# Mutating an antibody Fv against a Flavobacteriales DUF5615 protein

Target, a DUF5615 domain-containing protein from a Flavobacteriales bacterium: MKFLIDENLSDKLAAHLDADHPGTQHVKHLRLAAQPDAQLWELARQDGFVILTQDDDFVELSALHGAPPKVVHLAMGNHTTPEWLGIIRANAPAIASFAADPDARLLVLR

Starting Fv: VH: EVQLVESGGGLVKPGGSLKLSCAASGFTFRSHDMSWVRQTPEKRLEWVAMIRYNGAEKYYPDSVKGRFTISRDNAKNTLYLQMSSLRSEDTAMYYCARNIVASALDYWGQGTLVTVSA VL: DIQMTQSPASQSASLGESVTITCLASQTVLFFLAWYQQKPGKSPQLLIYAANILGDGVPSRFSGSGSGTKFSFKISSLQAEDFVSYYCQQGYSWPRTFGGGTKLEIK

Co-folded model of the target and the binder:
Amino acid sequence: MKFLIDENLSDKLAAHLDADHPGTQHVKHLRLAAQPDAQLWELARQDGFVILTQDDDFVELSALHGAPPKVVHLAMGNHTTPEWLGIIRANAPAIASFAADPDARLLVLR
Amino acid sequence: EVQLVESGGGLVKPGGSLKLSCAASGFTFRSHDMSWVRQTPEKRLEWVAMIRYNGAEKYYPDSVKGRFTISRDNAKNTLYLQMSSLRSEDTAMYYCARNIVASALDYWGQGTLVTVSA
Amino acid sequence: DIQMTQSPASQSASLGESVTITCLASQTVLFFLAWYQQKPGKSPQLLIYAANILGDGVPSRFSGSGSGTKFSFKISSLQAEDFVSYYCQQGYSWPRTFGGGTKLEIK
Repeated sequence: MKFLIDENLSDKLAAHLDADHPGTQHVKHLRLAAQPDAQLWELARQDGFVILTQDDDFVELSALHGAPPKVVHLAMGNHTTPEWLGIIRANAPAIASFAADPDARLLVLR
Repeated sequence: EVQLVESGGGLVKPGGSLKLSCAASGFTFRSHDMSWVRQTPEKRLEWVAMIRYNGAEKYYPDSVKGRFTISRDNAKNTLYLQMSSLRSEDTAMYYCARNIVASALDYWGQGTLVTVSA
Repeated sequence: DIQMTQSPASQSASLGESVTITCLASQTVLFFLAWYQQKPGKSPQLLIYAANILGDGVPSRFSGSGSGTKFSFKISSLQAEDFVSYYCQQGYSWPRTFGGGTKLEIK
């Protein structure tokens, strides 16, 4: 599983996640930060990304269209990059099960 | 520096088989989807296979489906294309290429020539 | 399959001029359009992805525009090394398909 990381999360998160999630990218590194969420949705579908986001707009797109792409929603309020990284690593088994489940579309981390 | 080096091309008769290899270096191979693209003698470009970074998904056009198999060995940083039931229209320069976002190909090897003739 | 109609097939121009190459898709490809340069005897090289984003290290005299079905590629202030072949490629629908190419020749 590789993540497409939304603009609202730090681009430093991508480098740290790449070790366990090869191919993870941040929208700024792809020069796509200005694109509408619907276009980023389609790009994630076409390129095989799981969307990692704090933004409710991708949750709404998931409800409307289903997977692919799958969405991991960080619903935990304000956190620093080290805190987000800790949360993601602590939830690694849940994320792995989510990635492997062909019927799953949205994982909310609280 | 990113490098992609294809090998395994050659002359083969119709109905024959070849296996192409692509040695990758200068980047984290296991983090990238990879493709094979061929260029015909008429200079037309044709996408012939793609494989996801983890090997889980493979894609082929109908023209080669069932005859070509793309594979990868992430421990060896190597991409493969197994070709069988070769036809004269498969004659082309075969390029290994690295996928980036929006289904574009940012680095291409120098190619390996496959000639299918009687 | 989405057919990419690239025009012109060839074009002559002089050093320092600007040229525009067009690709038409038979169906929408949204913004999933790439442009490649190919020098004689060499493999293609990416110039533009996502319709208008320059690849790493690509000179700013190259630009792209368009969305949906109609796309344009422009070279401003042509240099000697630019008189080679160019291809568009859609990345929206499988199989991904290329235009027929444009050969740019010096007058």

Numbering runs sequentially along each chain. On one side of the site, target K2, P22 and G23 meet CDR-H1 and CDR-H2. A target helix presents Q39, E42, L43 and Q46 to the light chain and D47 to the heavy chain. CDR-H3 rests on a hydrophobic patch around target L30 and L43, while CDR-L2 engages target R31.

All structures and binding changes here come from computation, and none has been checked by measurement. Each trial is built on and compared with the reference, the best design so far.

## Trial 1: light-chain I53W

If we introduce light-chain I53W, the prediction is looser binding. Tryptophan lies against target R31, as isoleucine does. Heavy-chain S103 gains a hydrogen bond to target D47, but heavy-chain S31 and light-chain Y49 lose theirs to the target backbone at G23 and L30, respectively. The larger ring may shift how the Fv sits. I53 stays.

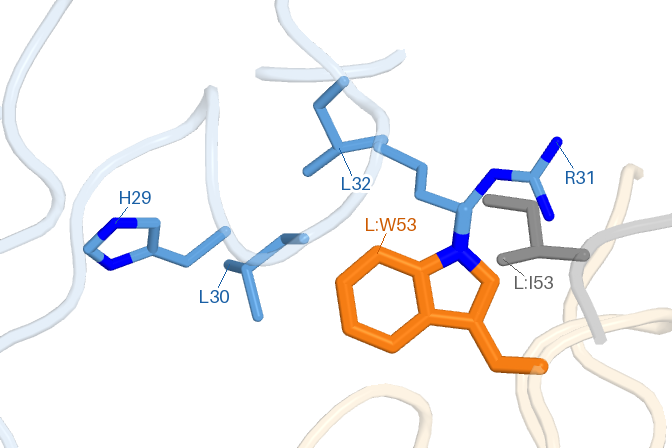
Light-chain I53W near target L30 and R31, with the old side chain gray, the new one orange and target residues blue. Here and below, any dashes link polar atoms that lie close in one sampled model; a bond that most other predictions lack is treated as absent in the text.

## Trial 2: heavy-chain V101K/A102R, light-chain F32H/R96K

As modelled, heavy-chain V101K/A102R with light-chain F32H/R96K is a large loss for binding. The variant has no reliable pose, so only the old contacts offer clues. Heavy-chain V101 sits against target L30, L32, L43 and F49, a greasy setting that probably suits lysine poorly. Light-chain F32 covers the target helix and R96 hydrogen-bonds to target Q46, so the blame may be shared. The reference stands.

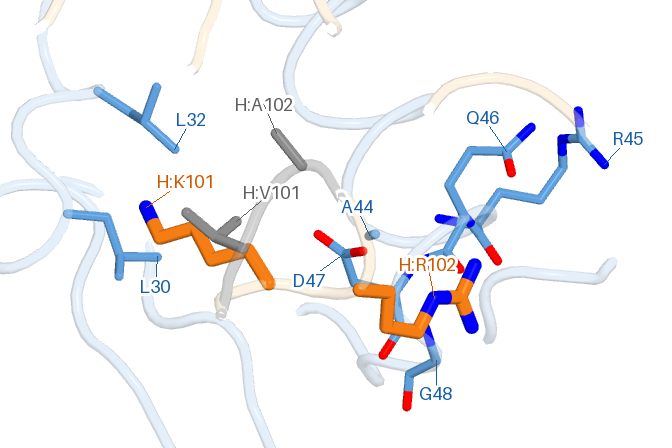
Heavy-chain V101K/A102R laid onto the earlier pose, near target L30, L32 and D47.

## Trial 3: heavy-chain R52F/V101L, light-chain I53T/Y92F

These four mutations, placed in the reference, shift predicted binding very unfavorably, and the Fv cannot be placed with confidence. Heavy-chain R52 hydrogen-bonds to the target backbone at Q46 and D47, which a phenylalanine side chain cannot do. The other mutations could disturb packing at the hydrophobic patch, target R31 and target E42. None is kept.

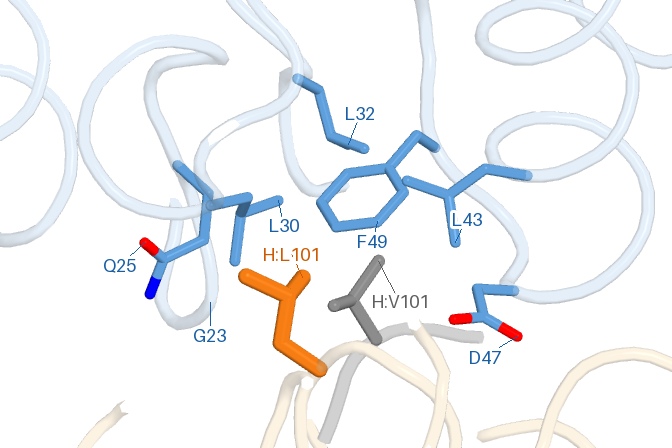
Heavy-chain V101L among target L30, L32, L43 and F49.

## Trial 4: heavy-chain R30S/D33E, light-chain F31M/F32L

This variant is computed to bind the target less tightly than the reference. Heavy-chain E33 keeps the salt bridge to target K2, and position 30 remains peripheral. Light-chain M31 still meets target Q39 and L43, while light-chain L32 keeps target L43 and Q46 but gives up E42. These modest differences do not clearly explain the loss. The set is dropped.

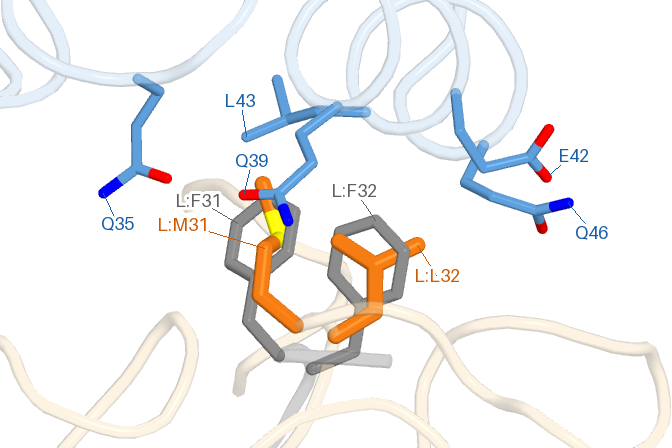
Light-chain F31M/F32L beside target Q39, E42, L43 and Q46.

## Trial 5: light-chain F32L

Light-chain F32L alone: likely a better binder than the reference, by prediction. Leucine holds on to target L43 and Q46, and neighboring light-chain F31 takes over the contact with target E42. A smaller hydrophobic side chain may let that ring settle against the helix. This suggests that the loss in trial 4 involves one or more of the other three mutations. F32L enters the reference.

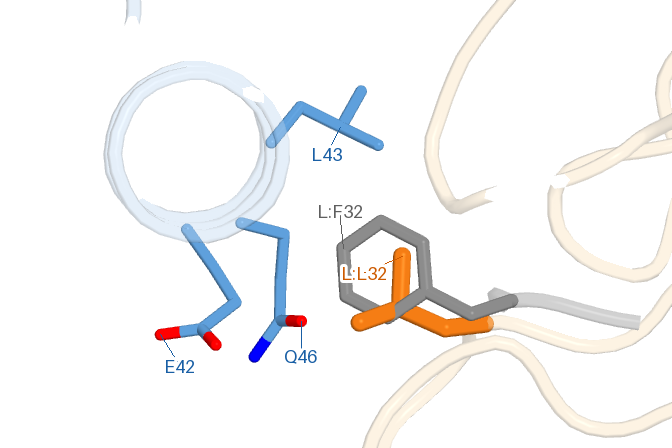
Light-chain F32L with target E42, L43 and Q46.

## Trial 6: heavy-chain R30N/D33N, light-chain N52D/G91D

Predicted binding by this variant trails far behind the reference, with no dependable pose. Heavy-chain D33N removes the charge that pairs with target K2. The other three positions only graze the target, although aspartate in place of light-chain G91 could crowd its loop. The causes cannot be separated, and all four are discarded.

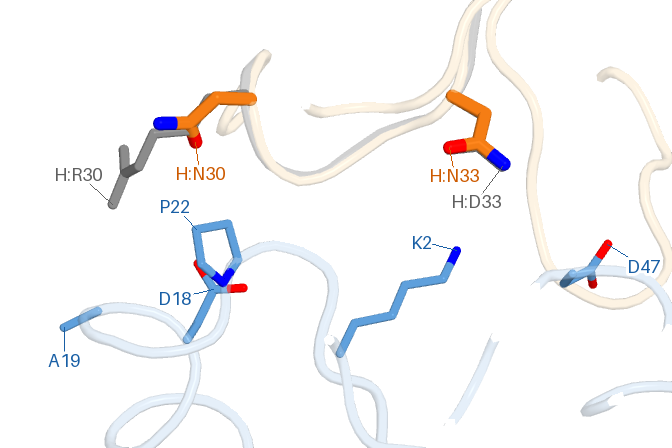
Heavy-chain R30N/D33N laid onto the earlier pose, near target K2, D18 and P22.

## Trial 7: heavy-chain S31R/Y53D, light-chain L30H/L32Y

If we introduce heavy-chain S31R/Y53D and light-chain L30H/L32Y, we expect much looser binding. The new contacts are uncertain. In the reference, heavy-chain S31 hydrogen-bonds to target D18 and the G23 backbone, and heavy-chain Y53 leans on target K2 and P22. A long arginine and a short aspartate seem poor substitutes, and both light-chain leucines on the target helix also become more polar rings. The reference is unchanged.

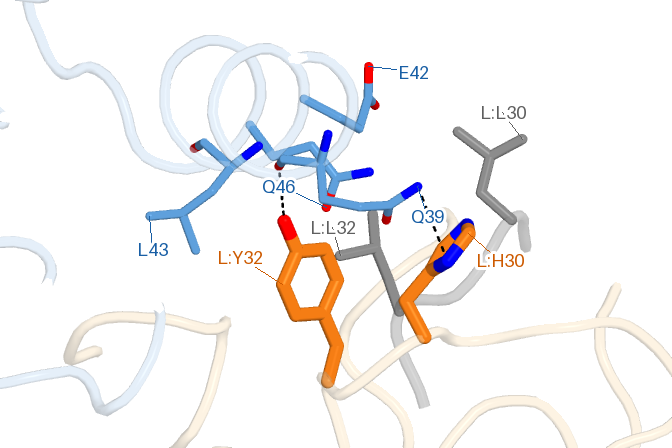
Light-chain L30H/L32Y facing target E42, L43 and Q46.

## Trial 8: heavy-chain T28R/V101W, light-chain N52L/G55D

By this calculation, the four mutations are a major loss for binding, and no trustworthy pose emerges. Three alter positions that merely brush the target. Heavy-chain V101, however, presses against target L30 and L43, where tryptophan may be too bulky, though it is not tested alone. Nothing carries forward.

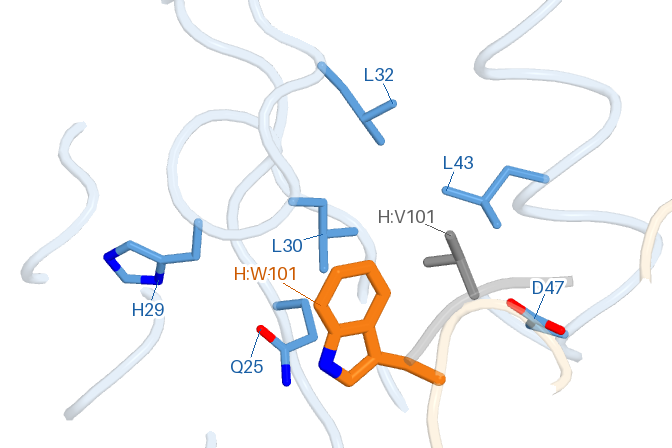
Heavy-chain V101W near target L30, L32 and L43.

## Trial 9: heavy-chain S31N/D33W/Y53W, light-chain L30Y

This set, placed in the reference, moves modelled binding sharply downward and leaves the pose unresolved. Heavy-chain W33 cannot form a salt bridge with target K2, and three enlarged side chains may crowd the surface around target K2, P22 and G23. The light-chain leucine against target E42 is replaced too. The set is rejected.

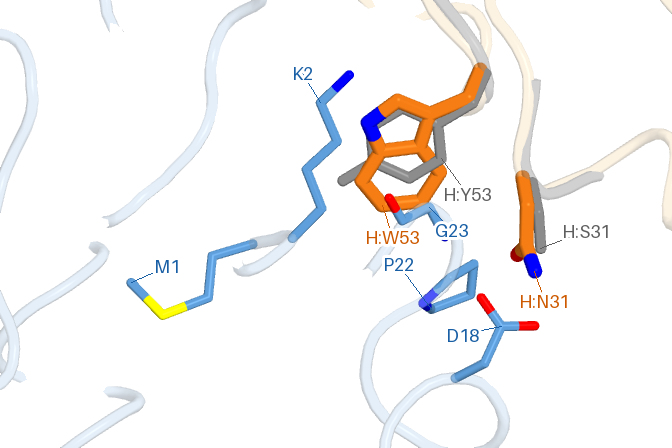
Heavy-chain S31N/Y53W laid onto the earlier pose, near target K2, D18, P22 and G23.

## Trial 10: heavy-chain R52Y/Y53F/V101T, light-chain Y92D

The complex with this variant is predicted to be far weaker than with the reference, and its geometry is uncertain. The heavy chain gives up the arginine that bonds to the target backbone and brings a threonine hydroxyl to the hydrophobic patch. Light-chain Y92 bonds to target Q46 through its backbone, which aspartate could also do, but added negative charge may suit this acidic helix poorly. The reference holds.

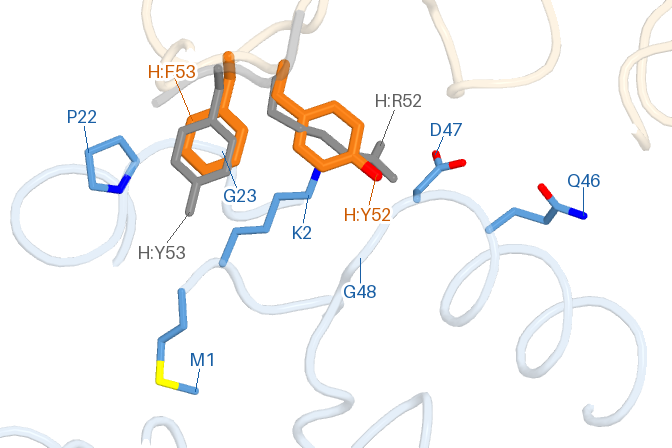
Heavy-chain R52Y/Y53F with target K2, P22, Q46 and D47.

## Trial 11: light-chain L32Q

Light-chain L32Q in the Fv: a much poorer predicted binder than the reference. Leucine fits against target L43 and Q46, whereas glutamine only skims them and E42. Light-chain F31 also loses target E42, although heavy-chain V101 picks up target L32. Light-chain position 32 appears to need nonpolar packing as well as modest size. Leucine stays.

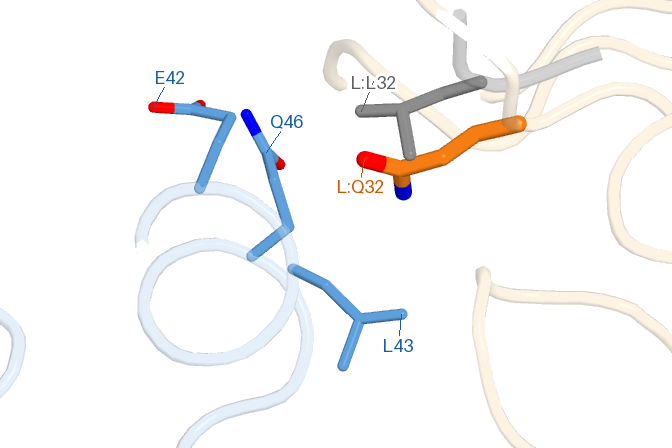
Light-chain L32Q beside target E42, L43 and Q46.

## Trial 12: heavy-chain V101Y/S103Y, light-chain L32F/L54N

Computed binding by this variant falls far short of the reference, without a credible pose. Two tyrosines may overfill the space where CDR-H3 approaches target L30, L43 and D47. Light-chain L32F reverses the favorable mutation of trial 5, while L54N alters a marginal contact with target R31. None is retained.

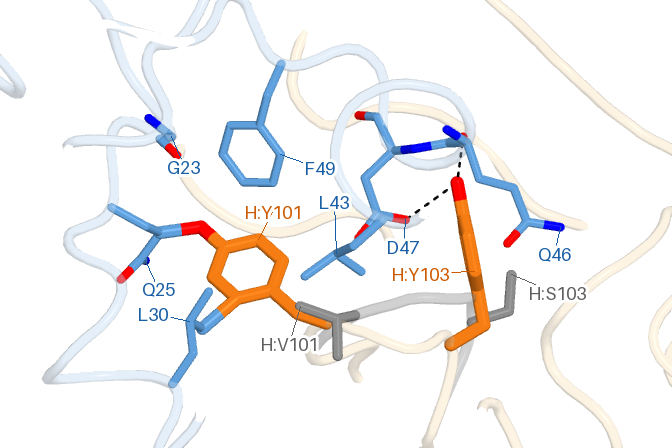
Heavy-chain V101Y/S103Y near target L30, L43 and D47.

## Trial 13: heavy-chain H32R/Y53K, light-chain G55E/Y92G

If we make these four mutations, the model gives much looser binding and no settled pose. Lysine replaces the heavy-chain ring lying on target K2 and P22 and, with the new arginine, may repel K2. Glycine at light-chain 92 could also loosen the backbone that bonds to target Q46. The reference remains.

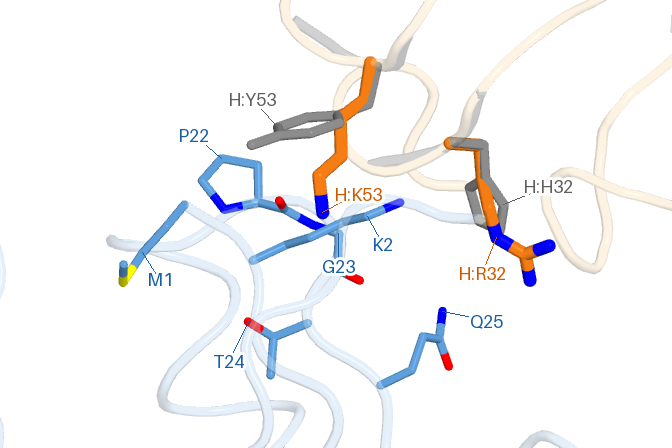
Heavy-chain H32R/Y53K laid onto the earlier pose, near target K2, P22 and Q25.

## Trial 14: heavy-chain S31M

As predicted here, heavy-chain S31M is a large loss for binding. Methionine touches target P22 but forfeits serine's hydrogen bonds to target D18 and the G23 backbone. Three more heavy-chain contacts disappear: the D33 salt bridge to target K2, the R52 bond to the target D47 backbone, and Y53 packing against target P22. The small hydroxyl side chain seems to position this whole side of the interface. S31 stays.

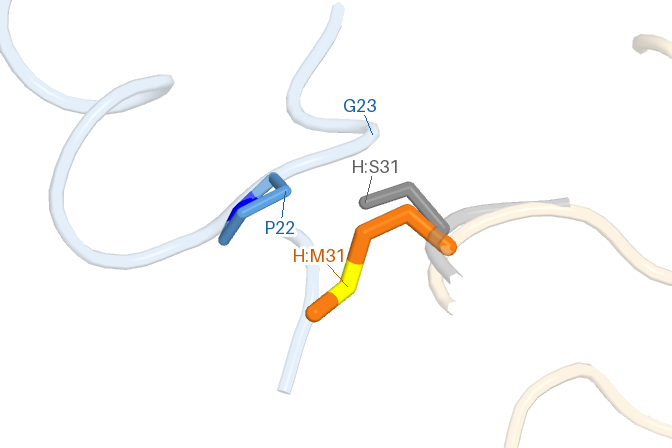
Heavy-chain S31M near target P22 and G23, with the old binder laid onto the new pose.

## Trial 15: heavy-chain N99V, light-chain G55A/D56E/S93G

These mutations, placed in the reference, shift predicted binding favorably. Light-chain E56 preserves the salt bridge to target R31, perhaps with a more comfortable reach, while A55 loses glycine's faint contact there. Heavy-chain 99 and light-chain 93 have no lasting target contact before or after. The contacts do not explain the gain, so no single mutation gets credit. All four join the reference.

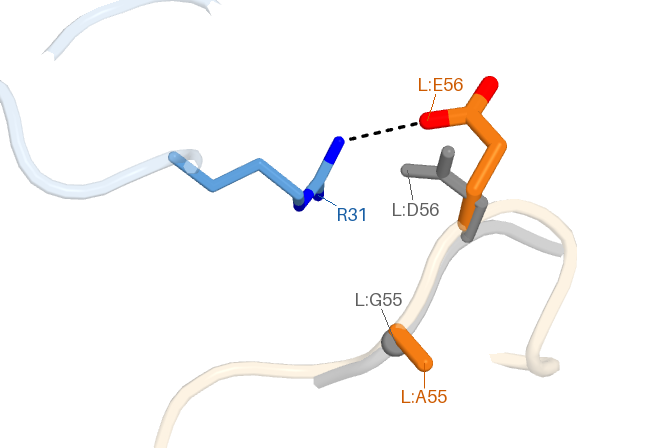
Light-chain G55A/D56E beside target R31.

## Trial 16: light-chain N52L

The light-chain N52L variant is modelled to bind about as tightly as the reference. Both asparagine and leucine only graze target Q35, which suggests a tolerant edge position and makes N52L an unlikely cause of the loss in trial 8. N52 stays.

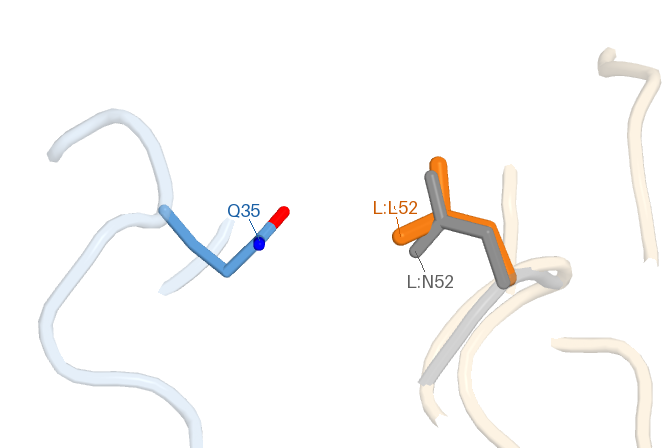
Light-chain N52L next to target Q35.

## The resulting design

The best design comes from trial 15 and carries heavy-chain N99V with light-chain F32L/G55A/D56E/S93G. It is predicted to bind far better than the starting Fv, with a confidently modelled interface.

Final Fv: VH: EVQLVESGGGLVKPGGSLKLSCAASGFTFRSHDMSWVRQTPEKRLEWVAMIRYNGAEKYYPDSVKGRFTISRDNAKNTLYLQMSSLRSEDTAMYYCARVIVASALDYWGQGTLVTVSA VL: DIQMTQSPASQSASLGESVTITCLASQTVLFLLAWYQQKPGKSPQLLIYAANILAEGVPSRFSGSGSGTKFSFKISSLQAEDFVSYYCQQGYGWPRTFGGGTKLEIK

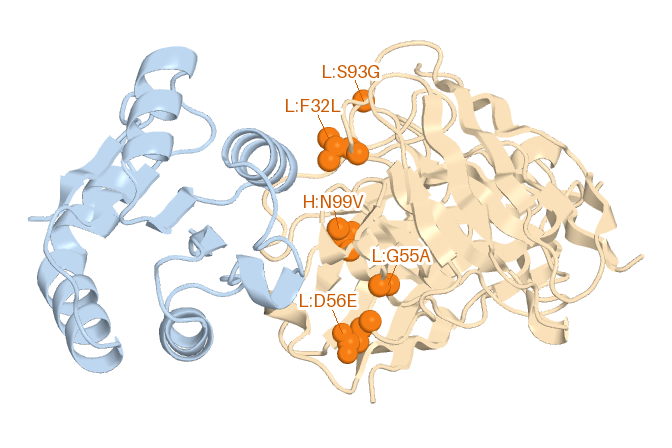
The whole final complex, with the target pale blue, the binder pale orange and side chains that differ from the start as orange spheres.

## What this target wants from a binder

On the heavy chain, the predictions favor a small hydrogen-bonding serine at 31 for target D18 and G23. The best model also keeps an acid at 33 for target K2, arginine at 52 for the target Q46 and D47 backbone, tyrosine at 53 on target K2 and P22, and a compact valine at 101 on target L30 and L43. Those four positions change only in combination, so their individual requirements are less certain.

On the light chain, the predictions favor leucine at 32 over phenylalanine or glutamine, beside an F31 that spans target Q39, E42 and L43. Isoleucine at 53 and an acid at 56 hold target R31, while light-chain R96 and the Y92 backbone hydrogen-bond to target Q46.

The predictions argue against methionine at heavy-chain 31, tryptophan at light-chain 53 and a polar amide at light-chain 32. More tentatively, they argue against added bulk, charge or polarity at heavy-chain 101, and against removing the acid opposite target K2.